Researcher: The target is a glyoxylase family protein from Flavobacteriaceae.

Target sequence: MIKRDTVMRVGRPTDHLEEITKMYVEGLGFEVIGGFDGHSNFSGRMVGHPKHHYHLEFTTHTNEKAGRAPSLENLLIFYVSNETEYKNAISRISNSGFKKVKSFNPYWEGGAQTFEDLDGYRVVINNGESPF

Starting minibinder: SREAAEEERRRLLEEAVEAFIASRPGEGESLLIKKRIPAAEANAEALRSAEEAAKNYAKSKGGSNISVSAYLSPDSEDPDYATLSIMVSRKKS

This is the structural model for those sequences.
Amino acid sequence: MIKRDTVMRVGRPTDHLEEITKMYVEGLGFEVIGGFDGHSNFSGRMVGHPKHHYHLEFTTHTNEKAGRAPSLENLLIFYVSNETEYKNAISRISNSGFKKVKSFNPYWEGGAQTFEDLDGYRVVINNGESPF
Amino acid sequence: SREAAEEERRRLLEEAVEAFIASRPGEGESLLIKKRIPAAEANAEALRSAEEAAKNYAKSKGGSNISVSAYLSPDSEDPDYATLSIMVSRKKS
């Protein structure tokens, strides 16, 4: 059973392992919390916050291309309700190589901003509390 | 000084490489070292230079399959500090 305290990892393929890792570290303020190179034809970097309930893992394969995001709707969504923290988050991600884009889903046009990483995956910074 | 801070970053990365090689790592093994540094010394350009020097240092010690990566993470609670993360790995030959 997936429980309240079960840690979630979000896996993301990439052909640009070091570049994408640095982009998320610098843009979202994540810390590198683990990694490996050349293990069963994969290399990986884990980013997030130590002892947190979620983190991302970027992986690259020696022989197969990851390509770009399969759609404009592969989203990570962060709720940053504090206005000062929101402005700081926007400034940080804007200065880290993410490109500000129009959201495919118009729901995220109000009270939020959408950014695209170098692989075409998208991050939403929402200036509100999570509804749940 | 900036010269002292840059030399210290270079020393830290080389130290991590030496420690990793001395541990006689197997293929796929890695070492992650973290240091808290003053934010005023957290310069991404200087870090890239130190990263490149550490890669060359690993080669000079016979570590042709050793990868070195370094990252600067901000401290969101204390703007006076950053975290330097040093990742050293042995690739499959």
């Amino acid at each position: 059973m997936i429980k309240r305290d079960t840690v979630m990892r979000v896996g993301r393929p990439t052909d640009h392992l070091e570049e994408i890792t640095k982009m998320y570290v610098e843009g979202l303020g994540f810390e590198v919390i683990g990694g490996f190179d050349g293990h069963s034809n994969f290399s990986g970097r884990m980013v997030g916050h130590p002892k947190h309930h979620y983190h991302l893992e970027f992986t690259t394969h020696t022989n197969e291309k990851a390509g770009r995001a399969p759609s404009l709707e592969n989203l990570l969504i962060f709720y940053v309700s504090n206005e000062t923290e929101y402005k700081n988050a926007i400034s940080r991600i804007s200065n880290s190589g993410f490109k500000k884009v129009k959201s495919f889903n118009p729901y995220w046009e109000g009270g939020a901003q959408t950014f695209e990483d170098l692989d075409g995956y998208r991050v939403v910074i929402n200036n509100g509390e999570s509804p749940f | 000084s900036r010269e002292a801070a840059e030399e210290e970053r270079r020393r830290l990365l080389e130290e991590a490489v030496e420690a990793f090689i001395a541990s006689r790592p197997g293929e796929g093994e890695s070492l992650l070292i973290k240091k808290r540094i003053p934010a005023a010394e957290a310069n991404a350009e200087a870090l890239r230079s130190a990263e490149e020097a550490a890669k060359n240092y690993a080669k000079s010690k016979g570590g042709s399959n050793i990868s070195v990566s370094a990252y600067l993470s901000p401290d969101s609670e204390d703007p006076d500090y950053a975290t330097l993360s040093i990742m050293v790995s042995r690739k499959k030959s």

Modeller: All structures and outcomes here are computed predictions, with no experimental check behind them.

Researcher: What does K92->D do, in the loop at the binder's C-terminal end?

Modeller: Predicted affinity increases. The lysine only grazes target G38. Aspartate makes a backbone-to-backbone hydrogen bond with G38, rests against and hydrogen-bonds to target H39, and bonds to the backbone of target S40. A short hydrogen-bond acceptor seems to suit this loop, even though binder E51 loses its salt bridge to target K22 elsewhere. The swap is carried forward.

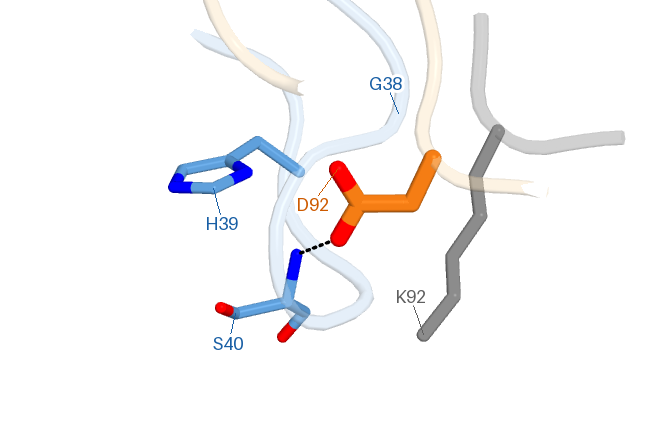
K92->D beside target G38, H39 and S40, with the old side chain gray, the new one orange and target residues blue. These views use one predicted model apiece and draw its polar contacts as dashes; only those that persist from model to model count as bonds in the text.

Researcher: And D92->R at the same position?

Modeller: That is a predicted loss. Arginine hydrogen-bonds to the backbone of target G38, but the links to H39 and S40 disappear. Like the original lysine, it is long and positive, and probably cannot stand in for a compact acceptor. D92 stays.

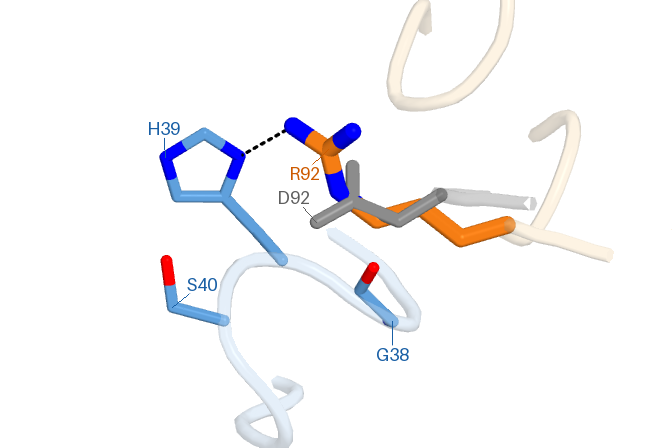
D92->R with target G38, H39 and S40.

Researcher: How does Y71->H fare, on the binder's second strand?

Modeller: The candidate is less likely to bind, by the model. Tyrosine hydrogen-bonds to target E18 and R45 while lying against T21, K22 and V32. Histidine holds on to E18, T21 and V32 but gives up R45 and K22, plausibly because it lacks the reach of the larger ring and its hydroxyl. Y71 is retained.

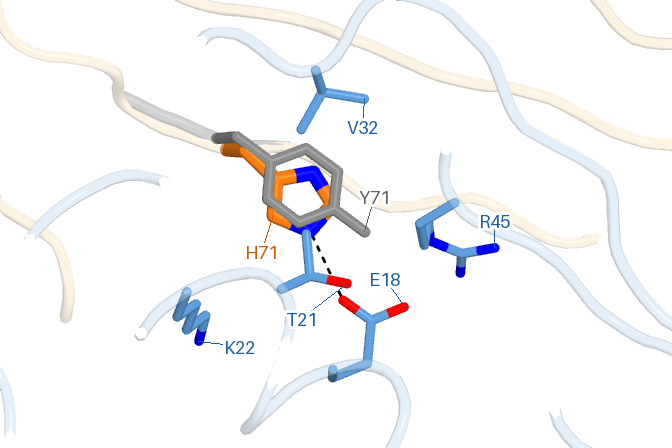
Y71->H among target E18, T21, K22, V32 and R45.

Researcher: What about T83->I, on the third strand?

Modeller: The predicted effect is positive, and it joins D92 in the best design so far. Both side chains lean on target E31, so the direct contact explains little. Isoleucine may cover the nonpolar stem of that glutamate better. Elsewhere, the salt bridge from binder E51 to target K22 returns, and binder R48 is no longer near that same positive lysine.

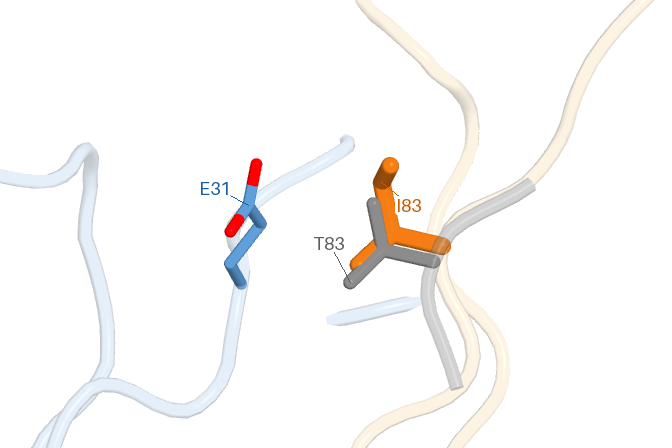
T83->I next to target E31.

Researcher: On the first strand, what happens with L32->F?

Modeller: It is computed to be unfavorable. Leucine sits against target I33, while phenylalanine spreads over V32, I33 and G34. However, binder S30 and K34 lose their hydrogen bonds to the backbone of target G35 and V32, respectively. The ring may be too bulky to let the binder's strand settle against the target's. Leucine remains.

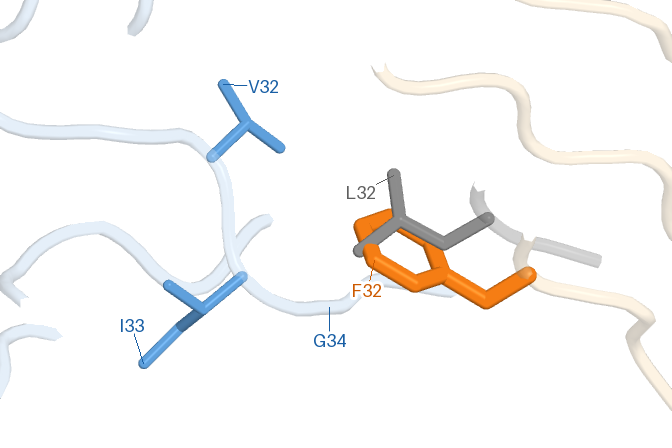
L32->F alongside target V32, I33 and G34.

Researcher: What comes of E27->R, in the loop before that strand?

Modeller: Predicted affinity decreases, so it is dropped. The glutamate only brushes target H39, and arginine finds no lasting partner. Binder D92 loses its hydrogen bond to H39, and binder K91 its contact with target G38. The charge reversal may unsettle the binder's C-terminal end indirectly.

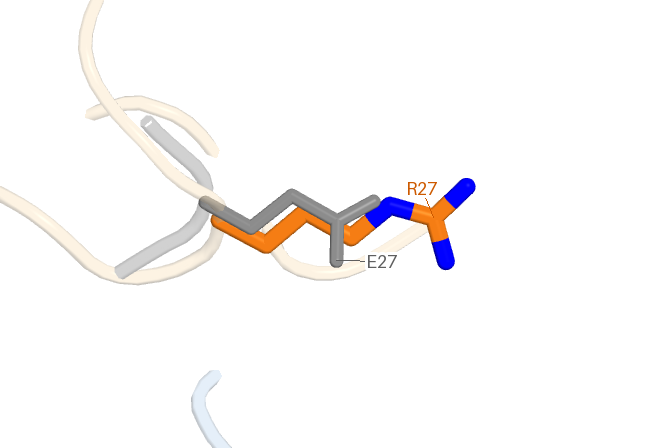
E27->R, with no target residue near enough to be drawn.

Researcher: How about M87->S, on the third strand?

Modeller: The model predicts a loss. Methionine lies over target G35 and against R45, whereas serine hardly reaches G35. Glycine has no side chain, so the binder presumably has to supply the bulk here, and serine leaves a gap. This swap is not kept.

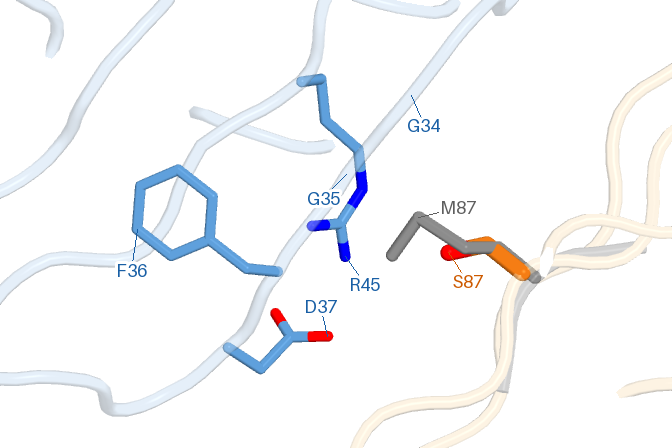
M87->S facing target G34, G35, F36, D37 and R45.

Researcher: And S30->L, on the first strand?

Modeller: Its predicted effect is negative. Serine hydrogen-bonds to the backbone of target G35, and leucine trades that bond for nonpolar contact with G35 and F36. Binder L32 also slips off target I33, and binder S69 loses its bond to target R45. The extra surface apparently does not repay these losses, and S30 stays.

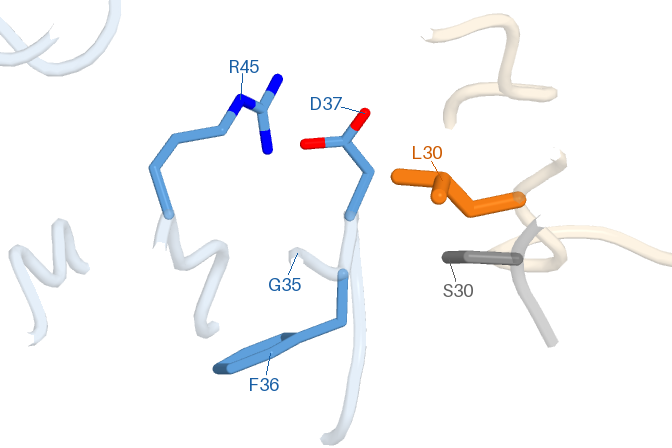
S30->L near target G35, F36, D37 and R45.

Researcher: What does M87->L give?

Modeller: A predicted gain. Leucine touches the same target residues as methionine, G35 and R45, and nearby binder S89 picks up contact with target F36. Leucine may fill the space that serine leaves open, with less flexibility to lose than methionine. The salt bridge from binder E51 to target K22 goes, which suggests it is dispensable. The best design so far now carries I83, L87 and D92.

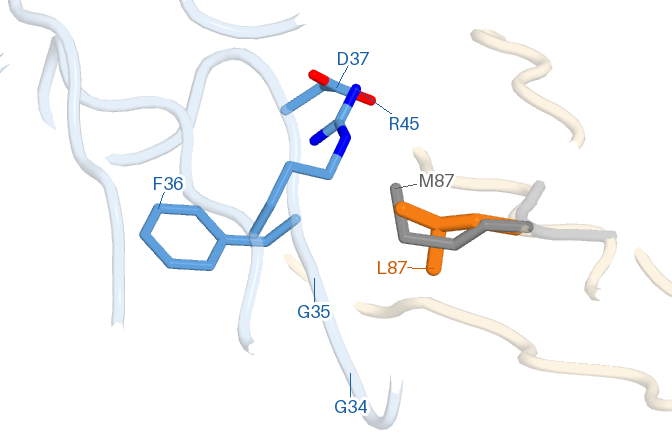
M87->L facing target G34, G35, F36, D37 and R45.

Researcher: What about K91->R, in the C-terminal loop?

Modeller: Predicted affinity is essentially unchanged. Either side chain lies along target D37 and G38, and no other contact shifts. The two long, positive residues look interchangeable here, and lysine is kept.

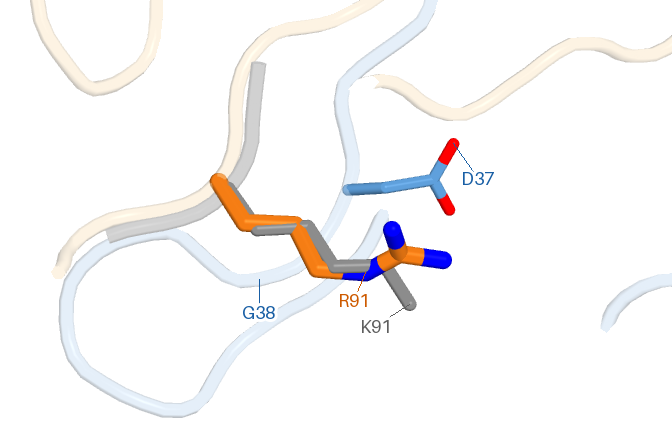
K91->R beside target D37 and G38.

Researcher: Returning to binder position 32, how does L32->A do?

Modeller: By the model, this candidate is less likely to bind. Alanine only skims target I33 and G34, and binder K34 loses its hydrogen bond to the backbone of target V32. Binder S85 gains a bond to that backbone, evidently without making up the difference. With phenylalanine also unfavorable in the prediction, the site seems to want a medium-sized hydrophobic residue, so L32 stays.

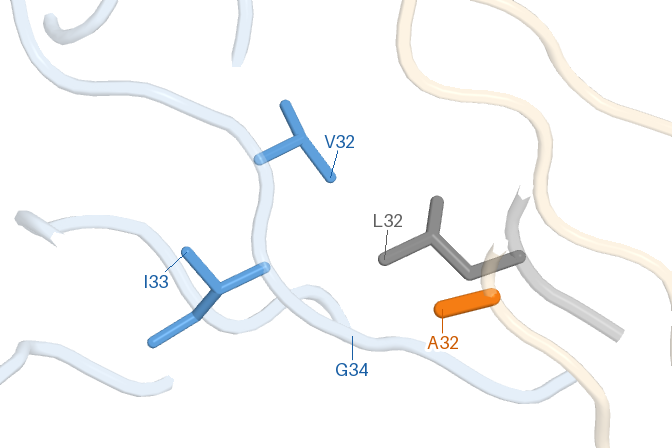
L32->A alongside target V32, I33 and G34.

Researcher: And Y71->L?

Modeller: The computed effect is unfavorable. Leucine still nestles against target T21 and K22 and reaches V25, but it leaves V32 and cannot hydrogen-bond to E18 or R45. Binder S69 and S73 also lose their bonds to target R45 and the F30 backbone. Taken with histidine, this suggests the site needs both tyrosine's broad ring and its polar tip. Tyrosine is kept.

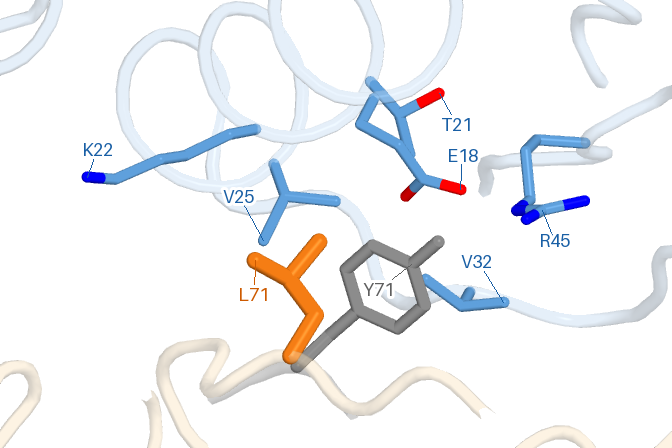
Y71->L among target E18, T21, K22, V25, V32 and R45.

Researcher: What is the effect of I66->V, on the second strand?

Modeller: It is neutral in the prediction. Neither residue keeps up any contact with the target, and both are branched, hydrophobic and comfortable in a strand. The best design so far keeps I66.

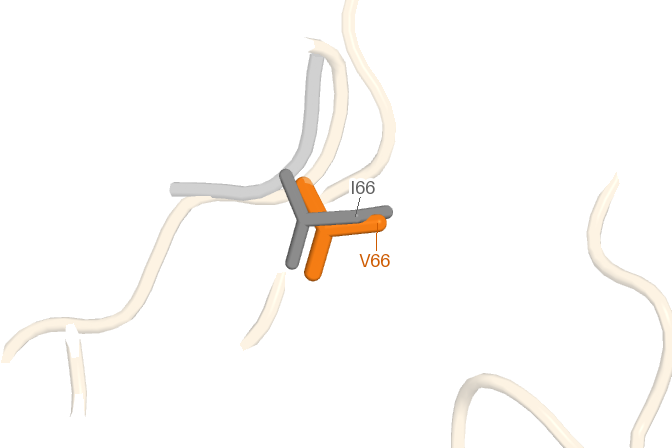
I66->V, with no target residue within drawing range.

Researcher: What happens with L87->K?

Modeller: Predicted affinity decreases sharply, and the swap is rejected. Leucine covers target G35 and R45, but with lysine the model cannot place the binder reliably, so there are no new contacts to interpret. A likely cause is that a positive charge would be tucked into a nonpolar contact right beside the positive R45.

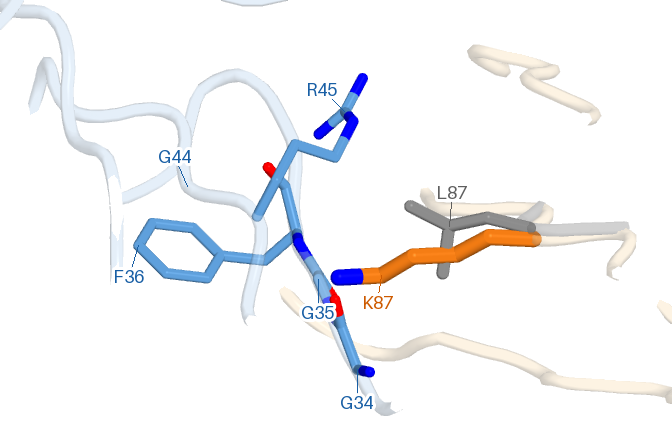
L87->K laid onto the earlier design's pose, with target G34, G35, F36, G44 and R45.

Researcher: Further along the third strand, what about S89->D?

Modeller: That is a large predicted loss. Serine fits against target F36 and D37. Aspartate keeps F36 and hydrogen-bonds to H39 and the D37 backbone, but it brings its negative charge up against that of D37. Binder S30 and S73 also lose their bonds to the target backbone. Repulsion probably outweighs the new bonds, and S89 remains.

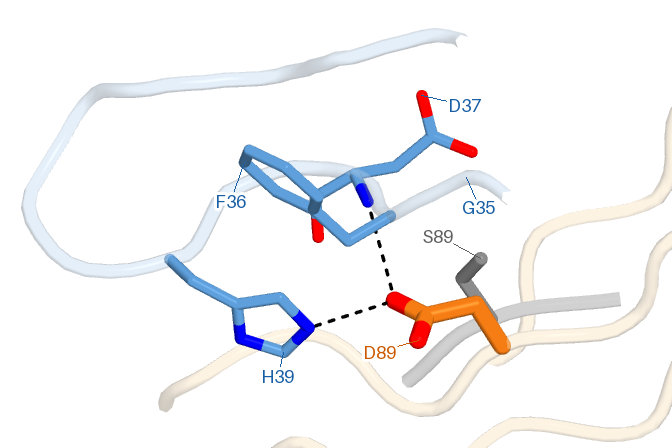
S89->D near target G35, F36, D37 and H39.

Researcher: And S73->D, on the second strand?

Modeller: The predicted effect is strongly negative. Serine hydrogen-bonds to the backbone of target F30 and rests on E31. Aspartate gives up that bond and sits near the equally negative E31, while binder P74 and I83 come away from target G29 and E31, respectively. It does form a salt bridge with the target's R92, but that seems too little to offset the repulsion and lost contacts. Serine stays.

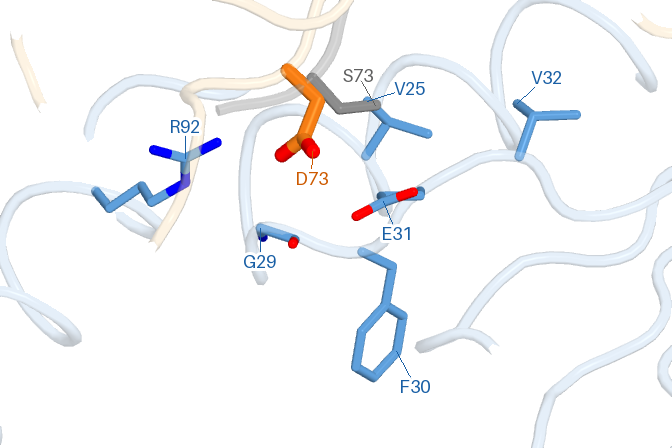
S73->D with target V25, G29, F30, E31, V32 and R92.

Researcher: How does the binder's D92->T fare?

Modeller: Predicted affinity falls. Threonine preserves the backbone-to-backbone bond with target G38 and adds a bond to that residue's backbone, but it loses H39 and S40. Being short and polar is apparently not enough. Lysine, arginine and threonine all miss those residues, which points to the carboxylate as the useful feature. D92 is retained.

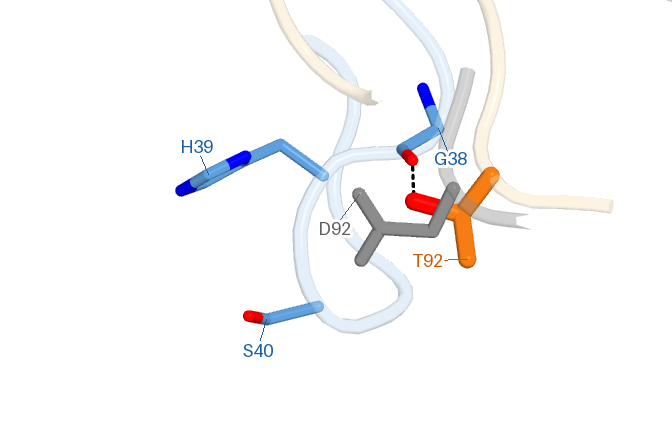
D92->T with target G38, H39 and S40.

Researcher: What does S30->A do?

Modeller: It is computed to be unfavorable and is set aside. Without the hydroxyl, the hydrogen bond to the backbone of target G35 is gone, and alanine makes only glancing contact. Contacts from binder S67 and S89 to target D37 rearrange too. Since both a small and a large nonpolar residue give a predicted loss here, serine's hydrogen bond is probably what matters.

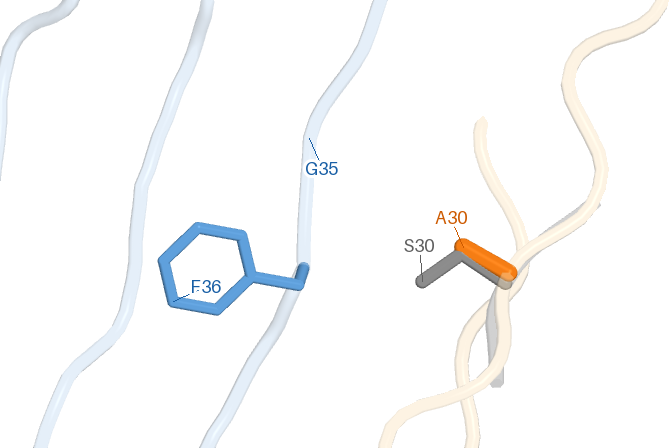
S30->A near target G35 and F36.

Researcher: Which design comes out best overall?

Modeller: The one combining K92->D, T83->I and M87->L. By the model, it is far more likely to bind than the starting design, and its interface is predicted with confidence.

Final sequence: SREAAEEERRRLLEEAVEAFIASRPGEGESLLIKKRIPAAEANAEALRSAEEAAKNYAKSKGGSNISVSAYLSPDSEDPDYAILSILVSRKDS

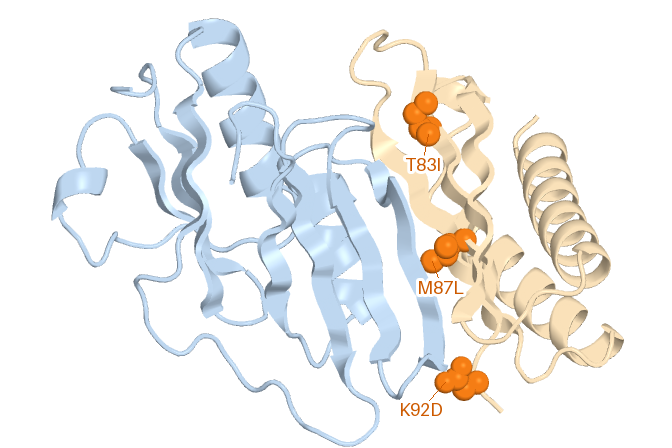
The final complex, with the target pale blue, the binder pale orange and the side chains that differ from the start as orange spheres.

Researcher: So what does this target want from a binder?

Modeller: The predictions favor a sheet that follows the target from G29 to S40, hydrogen-bonding to its exposed backbone. On the binder, that means small hydroxyl side chains at 30 and 73 for the backbone of target G35 and F30, and aspartate at 92 for target H39 and S40. Binder K34, which is never varied, adds a bond to the target V32 backbone and a salt bridge to E31.

They also favor medium-sized hydrophobic residues on the binder: leucine at 32 against target I33, leucine at 87 over G35 and R45, and isoleucine at 83 against E31. Tyrosine at 71 links target E18 and R45 while covering T21, K22 and V32. Binder positions 66 and 91 tolerate the conservative swaps tried.

Above all, the predictions argue against charges that face their own kind: aspartate at binder 73 or 89, near target E31 or D37, and lysine at binder 87, near target R45. They also disfavor arginine at binder 27 or 92, shrinking either leucine, and added bulk at binder 30 or 32 that costs hydrogen bonds to the target backbone.